# A small β-sheet binder against a Bacillales methyltransferase domain

The target, from a methyltransferase domain-containing protein of Bacillales: MLPTVAHAMVWLSDPQPTDTFVDLCCGSGTILSERVVYPANQIIGGDISSTITMLAKENLYYANVQVNVWDARKTPLNSNSVNKVVTNLPFGRQISIDEDIRSFKHHVMKEISRILIPNGTAVILSESTHQILEEAERFGFSCLKSYPLSLKGLHPALFVLEKRNTL

The starting minibinder, 69 residues long: MKFKEGLVIIKVIKDPKTGGLLVLAEDPETDEAYAYIIEDDEEIEEVKKEMTEKQRKSFEKKVEEARKQ

The predicted pose of the binder on its target:
Amino acid sequence: MLPTVAHAMVWLSDPQPTDTFVDLCCGSGTILSERVVYPANQIIGGDISSTITMLAKENLYYANVQVNVWDARKTPLNSNSVNKVVTNLPFGRQISIDEDIRSFKHHVMKEISRILIPNGTAVILSESTHQILEEAERFGFSCLKSYPLSLKGLHPALFVLEKRNTL
Amino acid sequence: MKFKEGLVIIKVIKDPKTGGLLVLAEDPETDEAYAYIIEDDEEIEEVKKEMTEKQRKSFEKKVEEARKQ
Repeated sequence: MLPTVAHAMVWLSDPQPTDTFVDLCCGSGTILSERVVYPANQIIGGDISSTITMLAKENLYYANVQVNVWDARKTPLNSNSVNKVVTNLPFGRQISIDEDIRSFKHHVMKEISRILIPNGTAVILSESTHQILEEAERFGFSCLKSYPLSLKGLHPALFVLEKRNTL
Repeated sequence: MKFKEGLVIIKVIKDPKTGGLLVLAEDPETDEAYAYIIEDDEEIEEVKKEMTEKQRKSFEKKVEEARKQ
């Protein structure tokens, strides 16, 4: 992914020095590296591929960033523990998982809702605009803004979501 | 690339390695938002030609702010 897109996603998350920040599908760590530019309490990433997480650790050797091997659909993170989730969701043929892409995005959106604090922010890059908006509503998010962008014949968008306070 | 006349530029982000830009812009009347990816100097000049004078001044200011980061 372009570093400019990654930085835009981080900037749109309104980075704060008190944030616990997570990229659930960090790949080689481009979003994490842009988050390092701003002060944080904790910066966490993860990916299902142990090979790609080794590369992310190498790319981020200079920074205090935790990189894990995990399934983004069910992480070891506690419920209501994260201020900001910023992640690029996989495009169709880019992933190798045991379920289709639509089902994967559904479960990741559920996990994002679980780990975010109330009023926490998610910034998501995905080509699946209709599904992301549908899942956001299902899992208790308000969509504050979306930014369509053109990327090599795909039409992904950036979604700025806020977890509603359901007390 | 078409840069709409009514847009307000919110943020310009520069890739320090390539000089490529991302421009976040919004239409205050329609609440529409856009992310313009500009990868080279030729595209920058073409996008600037499509801007109003007010937009161009805002763009140049925000590019300068991006260079300081």

The site on the target comprised a helix spanning P3 to L12, the preceding L2, and a strand from K145 to P148 that continued into the loop L149 to L151. The binder presented three strands to it. Binder I10, K11, I13 and L22 lay against the helix, and L24 reached both helix and strand. Binder E26, D31, A33, A35 and I37 lined the target's strand and loop.

All structures and changes in binding described here were computed, and none was measured. Every replacement was made in the binder, and each variant was built from the current lead and compared with it.

## The binder's sheet and its margins

The first variant combined Y34N and E50S. Y34, on the third strand, only grazed target Y147 and P148, and the helical E50 made no lasting contact. With these replacements, predicted affinity rose, and the variant became the current lead. N34 remained peripheral, S50 stayed clear of the target, and binder E26 actually lost its salt bridge to target K145. The contacts did not explain the gain.

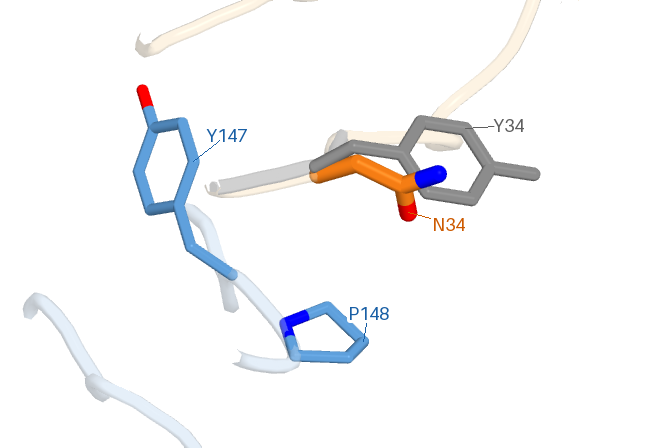
Y34N beside target Y147 and P148, with the old side chain in gray, the new one in orange and target residues in blue. Throughout, dashed lines are the polar contacts of just the one model drawn; a bond that most other predictions lack is treated as absent in the text.

E26H was paired with E39R. E26, on the second strand, packed against target Y147 and hydrogen-bonded to it, while the loop residue E39 brushed target K152. The computed effect on affinity was strongly detrimental. The binder settled into a different pose, with H26 against target S150 and L151 and R39 out of steady contact. Losing the carboxylate that engaged the tyrosine may have unsettled the original pose, although the charge reversal at 39 could have contributed.

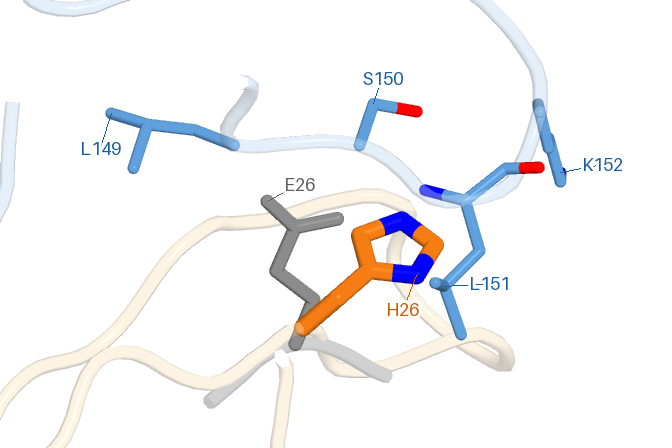
E26H with target L149, S150, L151 and K152, the old binder laid onto the new pose.

K14N and A25I altered residues that made only glancing contact with target T4 and Y147, respectively. Predicted binding deteriorated. Both new side chains remained marginal, and binder Y36 gained packing on target S150. Nothing at the interface accounted for the decline.

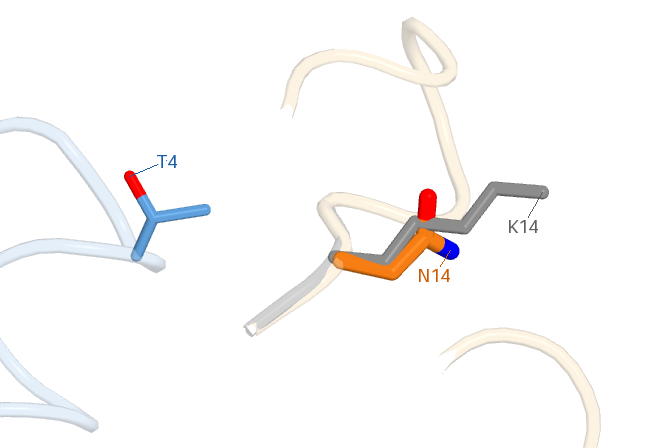
K14N near target T4.

N34L, A35V and Y36N rewrote a stretch of the third strand. A35 formed a backbone hydrogen bond with target P148 and packed on L149, whereas N34 skimmed target Y147 and P148, and Y36 skimmed S150. The result was predicted to be a much worse binder. V35 packed on target Y147 and L149 but lacked the backbone bond; L34 stayed peripheral and N36 lost touch. A branched side chain at 35 plausibly held the two backbones apart, though it was not tested alone.

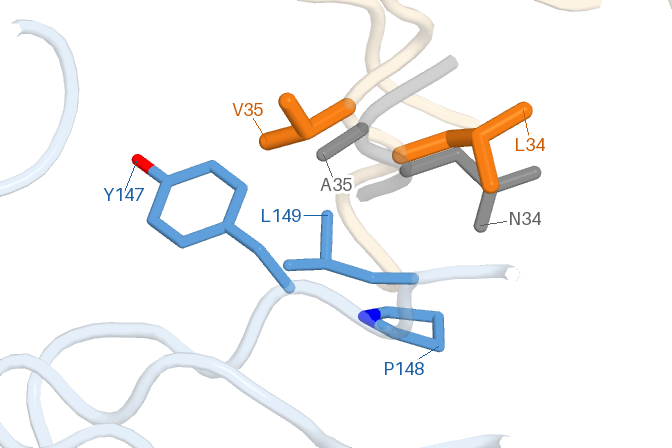
A35V and N34L with target Y147, P148 and L149.

The next variant carried I13P, A25S and E39K. I13, on the first strand, rested on T4, H7 and A8 of the target helix, while A25 and E39 lay at the fringe, near target Y147 and K152. These replacements seemed, in the prediction, to diminish affinity severely. No reliable pose emerged. Proline was the likeliest cause, since it removes both a sizeable hydrophobic side chain and a backbone NH of the kind strands use for pairing.

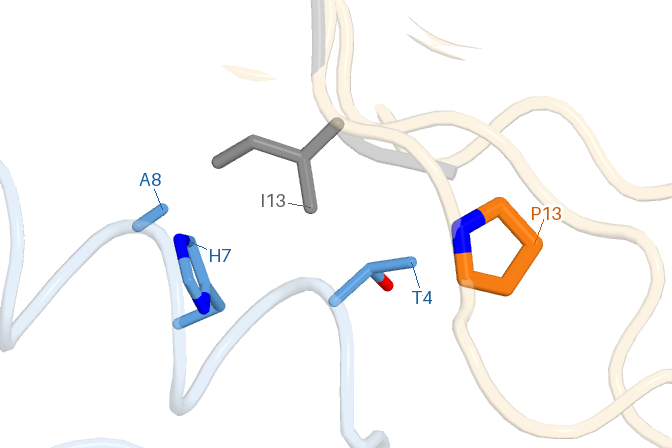
I13P with target T4, H7 and A8, the variant laid onto the earlier design's pose.

A33G came with I44E. A33 packed on target K145 and Y147, and the helical I44 had no steady partner on the target. For this pair, computed binding improved, and both replacements passed into the current lead. G33 made a backbone hydrogen bond with target S146, and binder E26 packed on target K145 and recovered its salt bridge. Removing the methyl group may have let the strands approach more closely. E44 stayed out of contact, and its share of the gain was unknown.

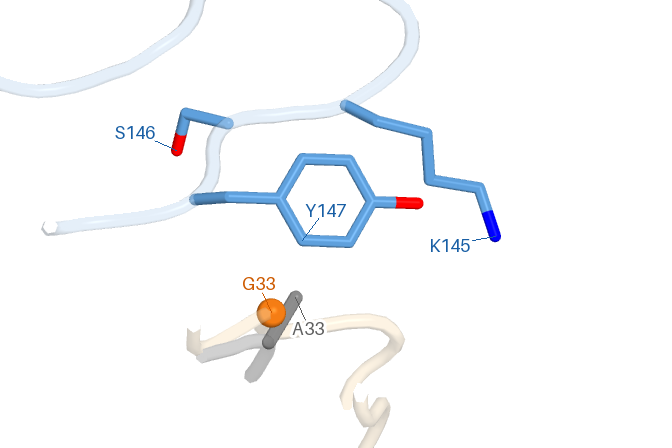
A33G with target K145, S146 and Y147.

## The target's strand and adjoining loop

A25D and E26R changed adjacent positions. A25 scarcely met target Y147, but E26 now packed on target K145 and Y147, with a salt bridge to the former and a hydrogen bond to the latter. With these replacements, modelled affinity fell sharply. R26 placed a positive charge near target K145, and D25 remained marginal. Binder G33 and I37 lost their backbone bonds to target S146 and S150, and I37 also left L149. Repulsion in place of an ion pair probably helped loosen the whole edge.

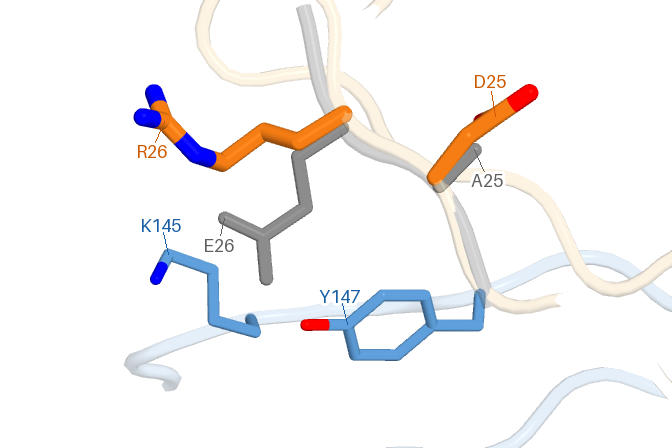
E26R and A25D with target K145 and Y147.

E26L was combined with A35R. E26 held target K145 and Y147, and A35, in the current lead, bonded through its backbone to target P148 and S150 while packing on L149. The expected effect on affinity was highly detrimental. The binder could not be placed with confidence. Leucine cannot make glutamate's polar interactions, and arginine was probably too large for the alanine's position; either might have sufficed.

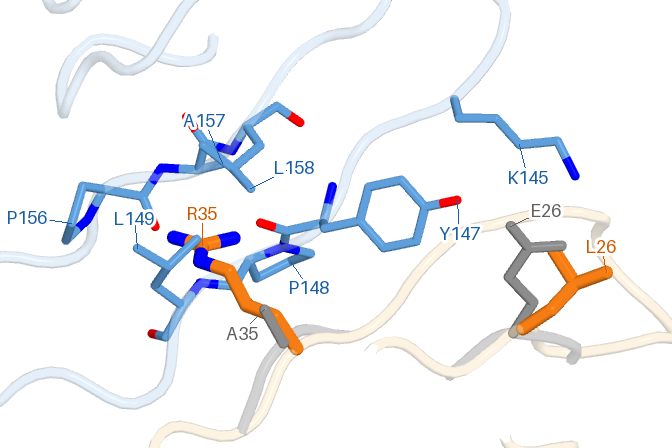
A35R and E26L amid target residues including K145, Y147, P148 and L149, the variant laid onto the earlier design's pose.

L21F, A25S and I37F were introduced together. L21 and A25 lightly touched target T4 and Y147, respectively. I37 nestled among target L2, V5, L149 and L151 and made a backbone hydrogen bond to S150. Binding was predicted to deteriorate. F37 reached the same hydrophobic residues, but neither it nor binder A35 retained a bond to target S150. F21 lost contact and S25 stayed peripheral. Binder D15 gained target T4, while binder L22 and L24 lost target A8 and Y147, respectively. The larger ring may have propped the binder away from the loop.

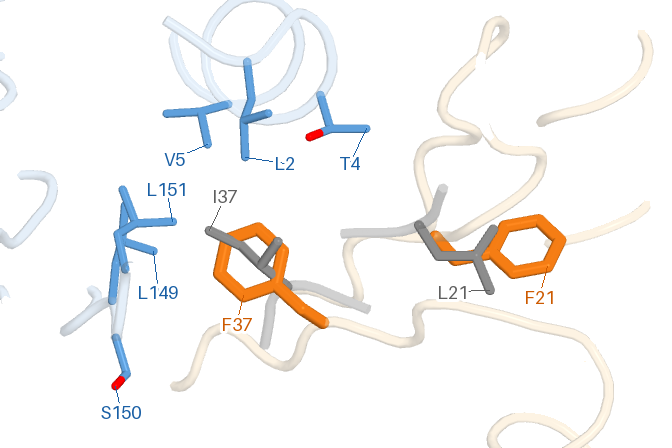
I37F and L21F with target L2, T4, V5, L149, S150 and L151.

D15T accompanied E26W. D15 just reached target P3 and T4, and E26 had its usual partners, target K145 and Y147. The calculation marked this variant as a probably weaker binder. W26 found no steady contact. At the other end of the site, T15 packed on target P3 and H7, and binder P16 and Y36 gained target H7 and S150. Binder I13 exchanged target T4 and H7 for W11, and binder L22 also left T4. The new packing apparently did not compensate for the lost contacts.

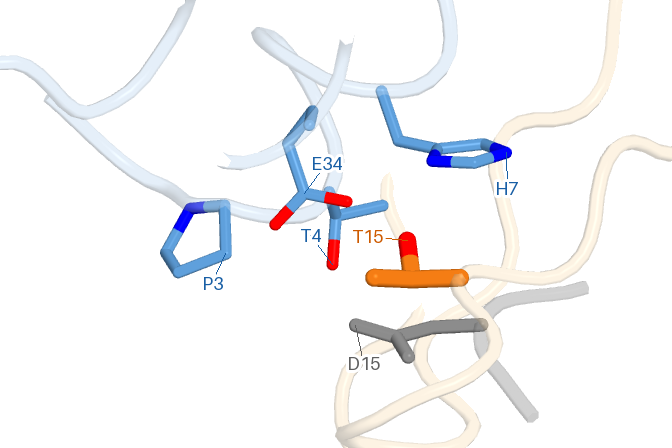
D15T with target P3, T4, H7 and E34, the old binder laid onto the new pose.

## The target's helix and the rim of the site

I10E, K11E and I13V all lay on the first strand. I10 and K11 packed on target W11, and I13 covered target T4, H7 and A8. The modelled affinity appeared greatly diminished. E10 formed a salt bridge with target K145 and a hydrogen bond with Y147, while binder E26 lost its hold on that tyrosine. E11 and V13 packed on target W11. Binder D15 and P16 met target H7, with D15 also near the like-charged target E34, and binder L22 left target T4. The new ion pair seemingly came at the cost of hydrophobic cover over the helix.

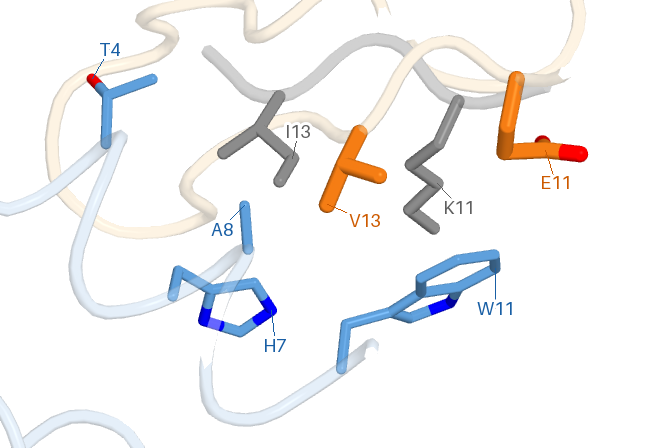
I13V and K11E with target T4, H7, A8 and W11.

I13L, L22F and G33K touched all three strands. I13 lay on target T4, H7 and A8, L22 lay on target T4, V5 and A8, and G33 was backbone-bonded to target S146. Here, computed binding worsened markedly. F22 extended its packing to target L149 and L158, whereas L13 shifted to target A8 and W11. K33 packed on target K145 and Y147 without the backbone bond. Binder D15 and Y36 picked up target P3 and S150, but binder E26 lost its salt bridge and I37 its bond to target S150. Added bulk probably disturbed the close fit along the target's strand.

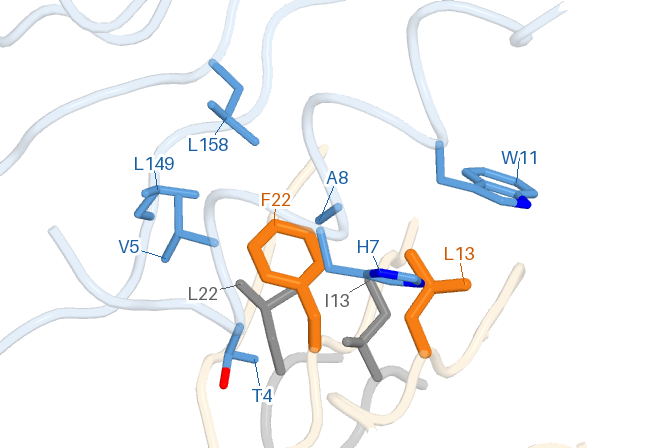
L22F and I13L with target T4, V5, H7, A8, W11, L149 and L158.

K11E returned, this time with L24V and N34K. K11 packed on target W11, L24 sat centrally among target A8, W11, L12 and Y147, and N34 grazed target Y147 and P148. With these replacements, predicted affinity dropped steeply. The modelling gave no dependable arrangement of the two proteins. Valine may have been too short to span helix and strand, although the two charge changes could also have mattered.

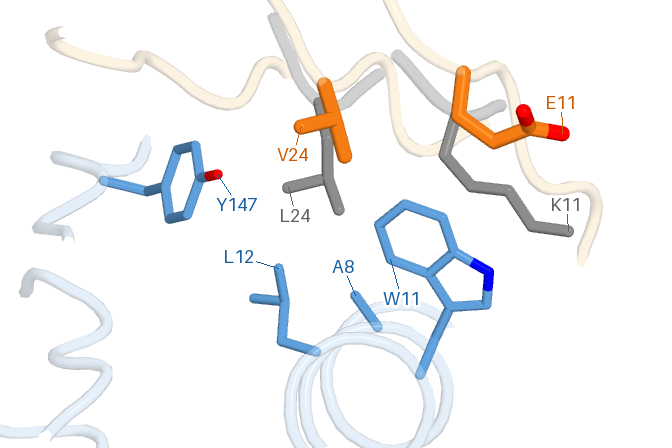
L24V and K11E with target A8, W11, L12 and Y147.

D15G was joined by A35P. D15 lay at the rim near target P3 and T4, while A35 packed on target L149 and paired with the backbone of P148 and S150. The predicted effect on affinity was severely detrimental. No convincing complex was obtained. Proline has no amide hydrogen to donate, so it probably broke the backbone pairing at 35.

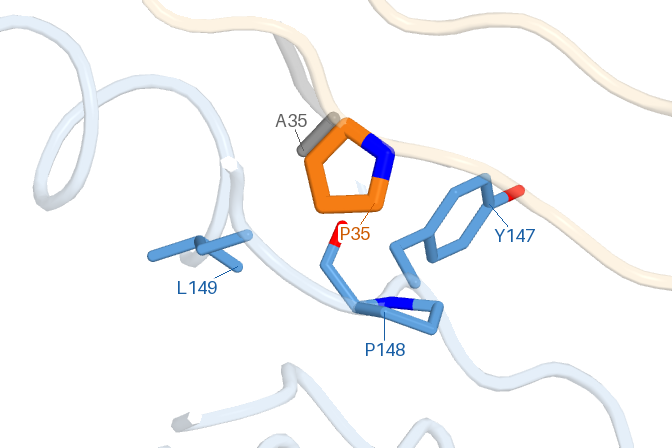
A35P with target Y147, P148 and L149, the variant laid onto the earlier design's pose.

K11Q and L21K replaced a lysine lying on target W11 and a leucine that brushed target T4. Modelled binding of the target deteriorated. Q11 still packed on the tryptophan, and K21 still brushed the threonine. Lysine can interact favorably with an aromatic ring through its long chain and positive charge, but the unchanged contacts left the cause open.

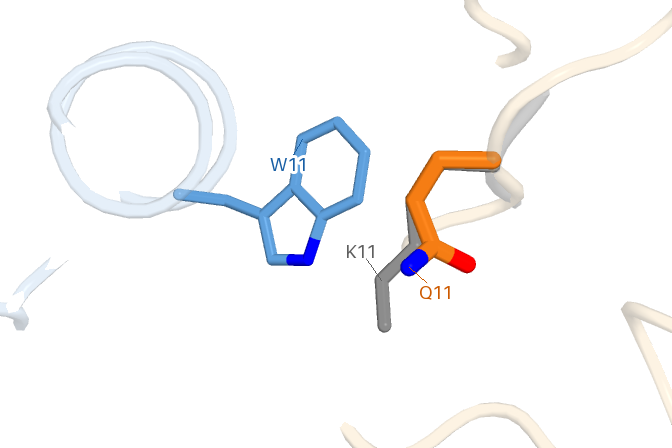
K11Q against target W11.

L22K, A35I and E39D formed the next variant. L22 covered target T4, V5 and A8, A35 was held against target P148, L149 and S150, and E39 lightly touched target L2. This was expected to be a far poorer binder. Its position on the target was uncertain. A charge on the largely nonpolar helix face and a branched residue at the backbone junction were both plausible liabilities.

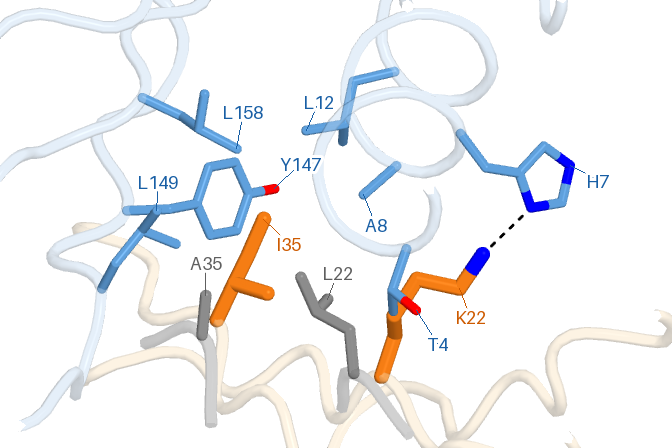
A35I and L22K amid target residues including T4, A8, Y147 and L149.

L7Q, K14Y and D31G concerned peripheral positions. L7, in a loop, had no steady contact, K14 skimmed target T4, and D31 by now only skimmed target K145. These replacements appeared to enhance predicted affinity, and the variant became the current lead. Q7 and G31 made no lasting contact, Y14 remained marginal, and binder G33 lost its backbone bond to target S146. The contacts offered no explanation, and an effect on the binder's own fold remained a conjecture.

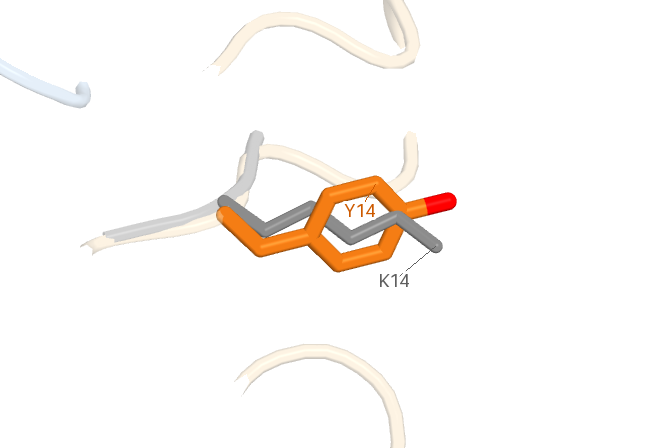
K14Y, with no target residue close enough to be drawn.

## What the site asks of a binder

That last variant was the best overall. It carried L7Q, K14Y, D31G, A33G, Y34N, I44E and E50S, had a confidently modelled interface, and was predicted to bind far better than the starting design.

Its sequence: MKFKEGQVIIKVIYDPKTGGLLVLAEDPETGEGNAYIIEDDEEEEEVKKSMTEKQRKSFEKKVEEARKQ

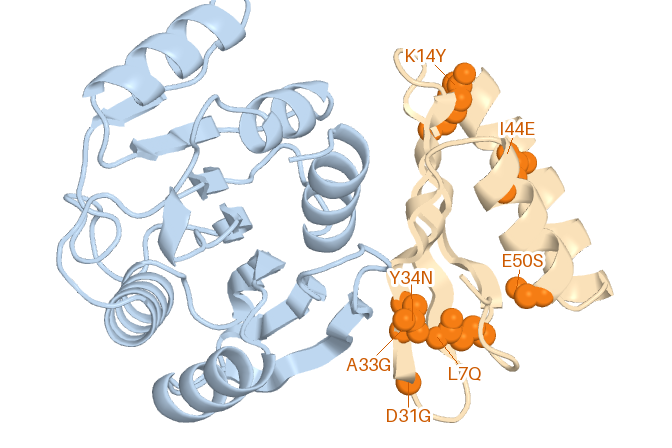
The whole final complex, with the target in pale blue, the binder in pale orange and the side chains that differ from the start as orange spheres.

Every binder residue that carried the final interface had been present from the start, and the predicted gains came from changes around them. Because replacements always came in groups, the preferences at individual positions remained inferences.

Over the target helix, the predictions favored a well-fitted, mostly aliphatic surface: binder I10 and the long chain of K11 on target W11, I13 on target T4, H7 and A8, and L22 on target T4, V5 and A8. They favored leucine at 24, bridging target W11, L12 and Y147, and glutamate at 26, where one carboxylate could serve both target K145 and Y147. Along the binder's third strand they favored small residues, glycine at 33 and especially alanine at 35, whose backbone paired with target P148 and S150. Isoleucine at 37 suited the patch formed by target L2, L149 and L151 while preserving a backbone bond to S150.

The predictions argued against proline in the contacting strands, larger side chains at 33, 35 or 37, loss of the glutamate at 26, and shortened or newly charged side chains over the helix. Additional side-chain packing was not favored when it came at the expense of close backbone pairing with the target.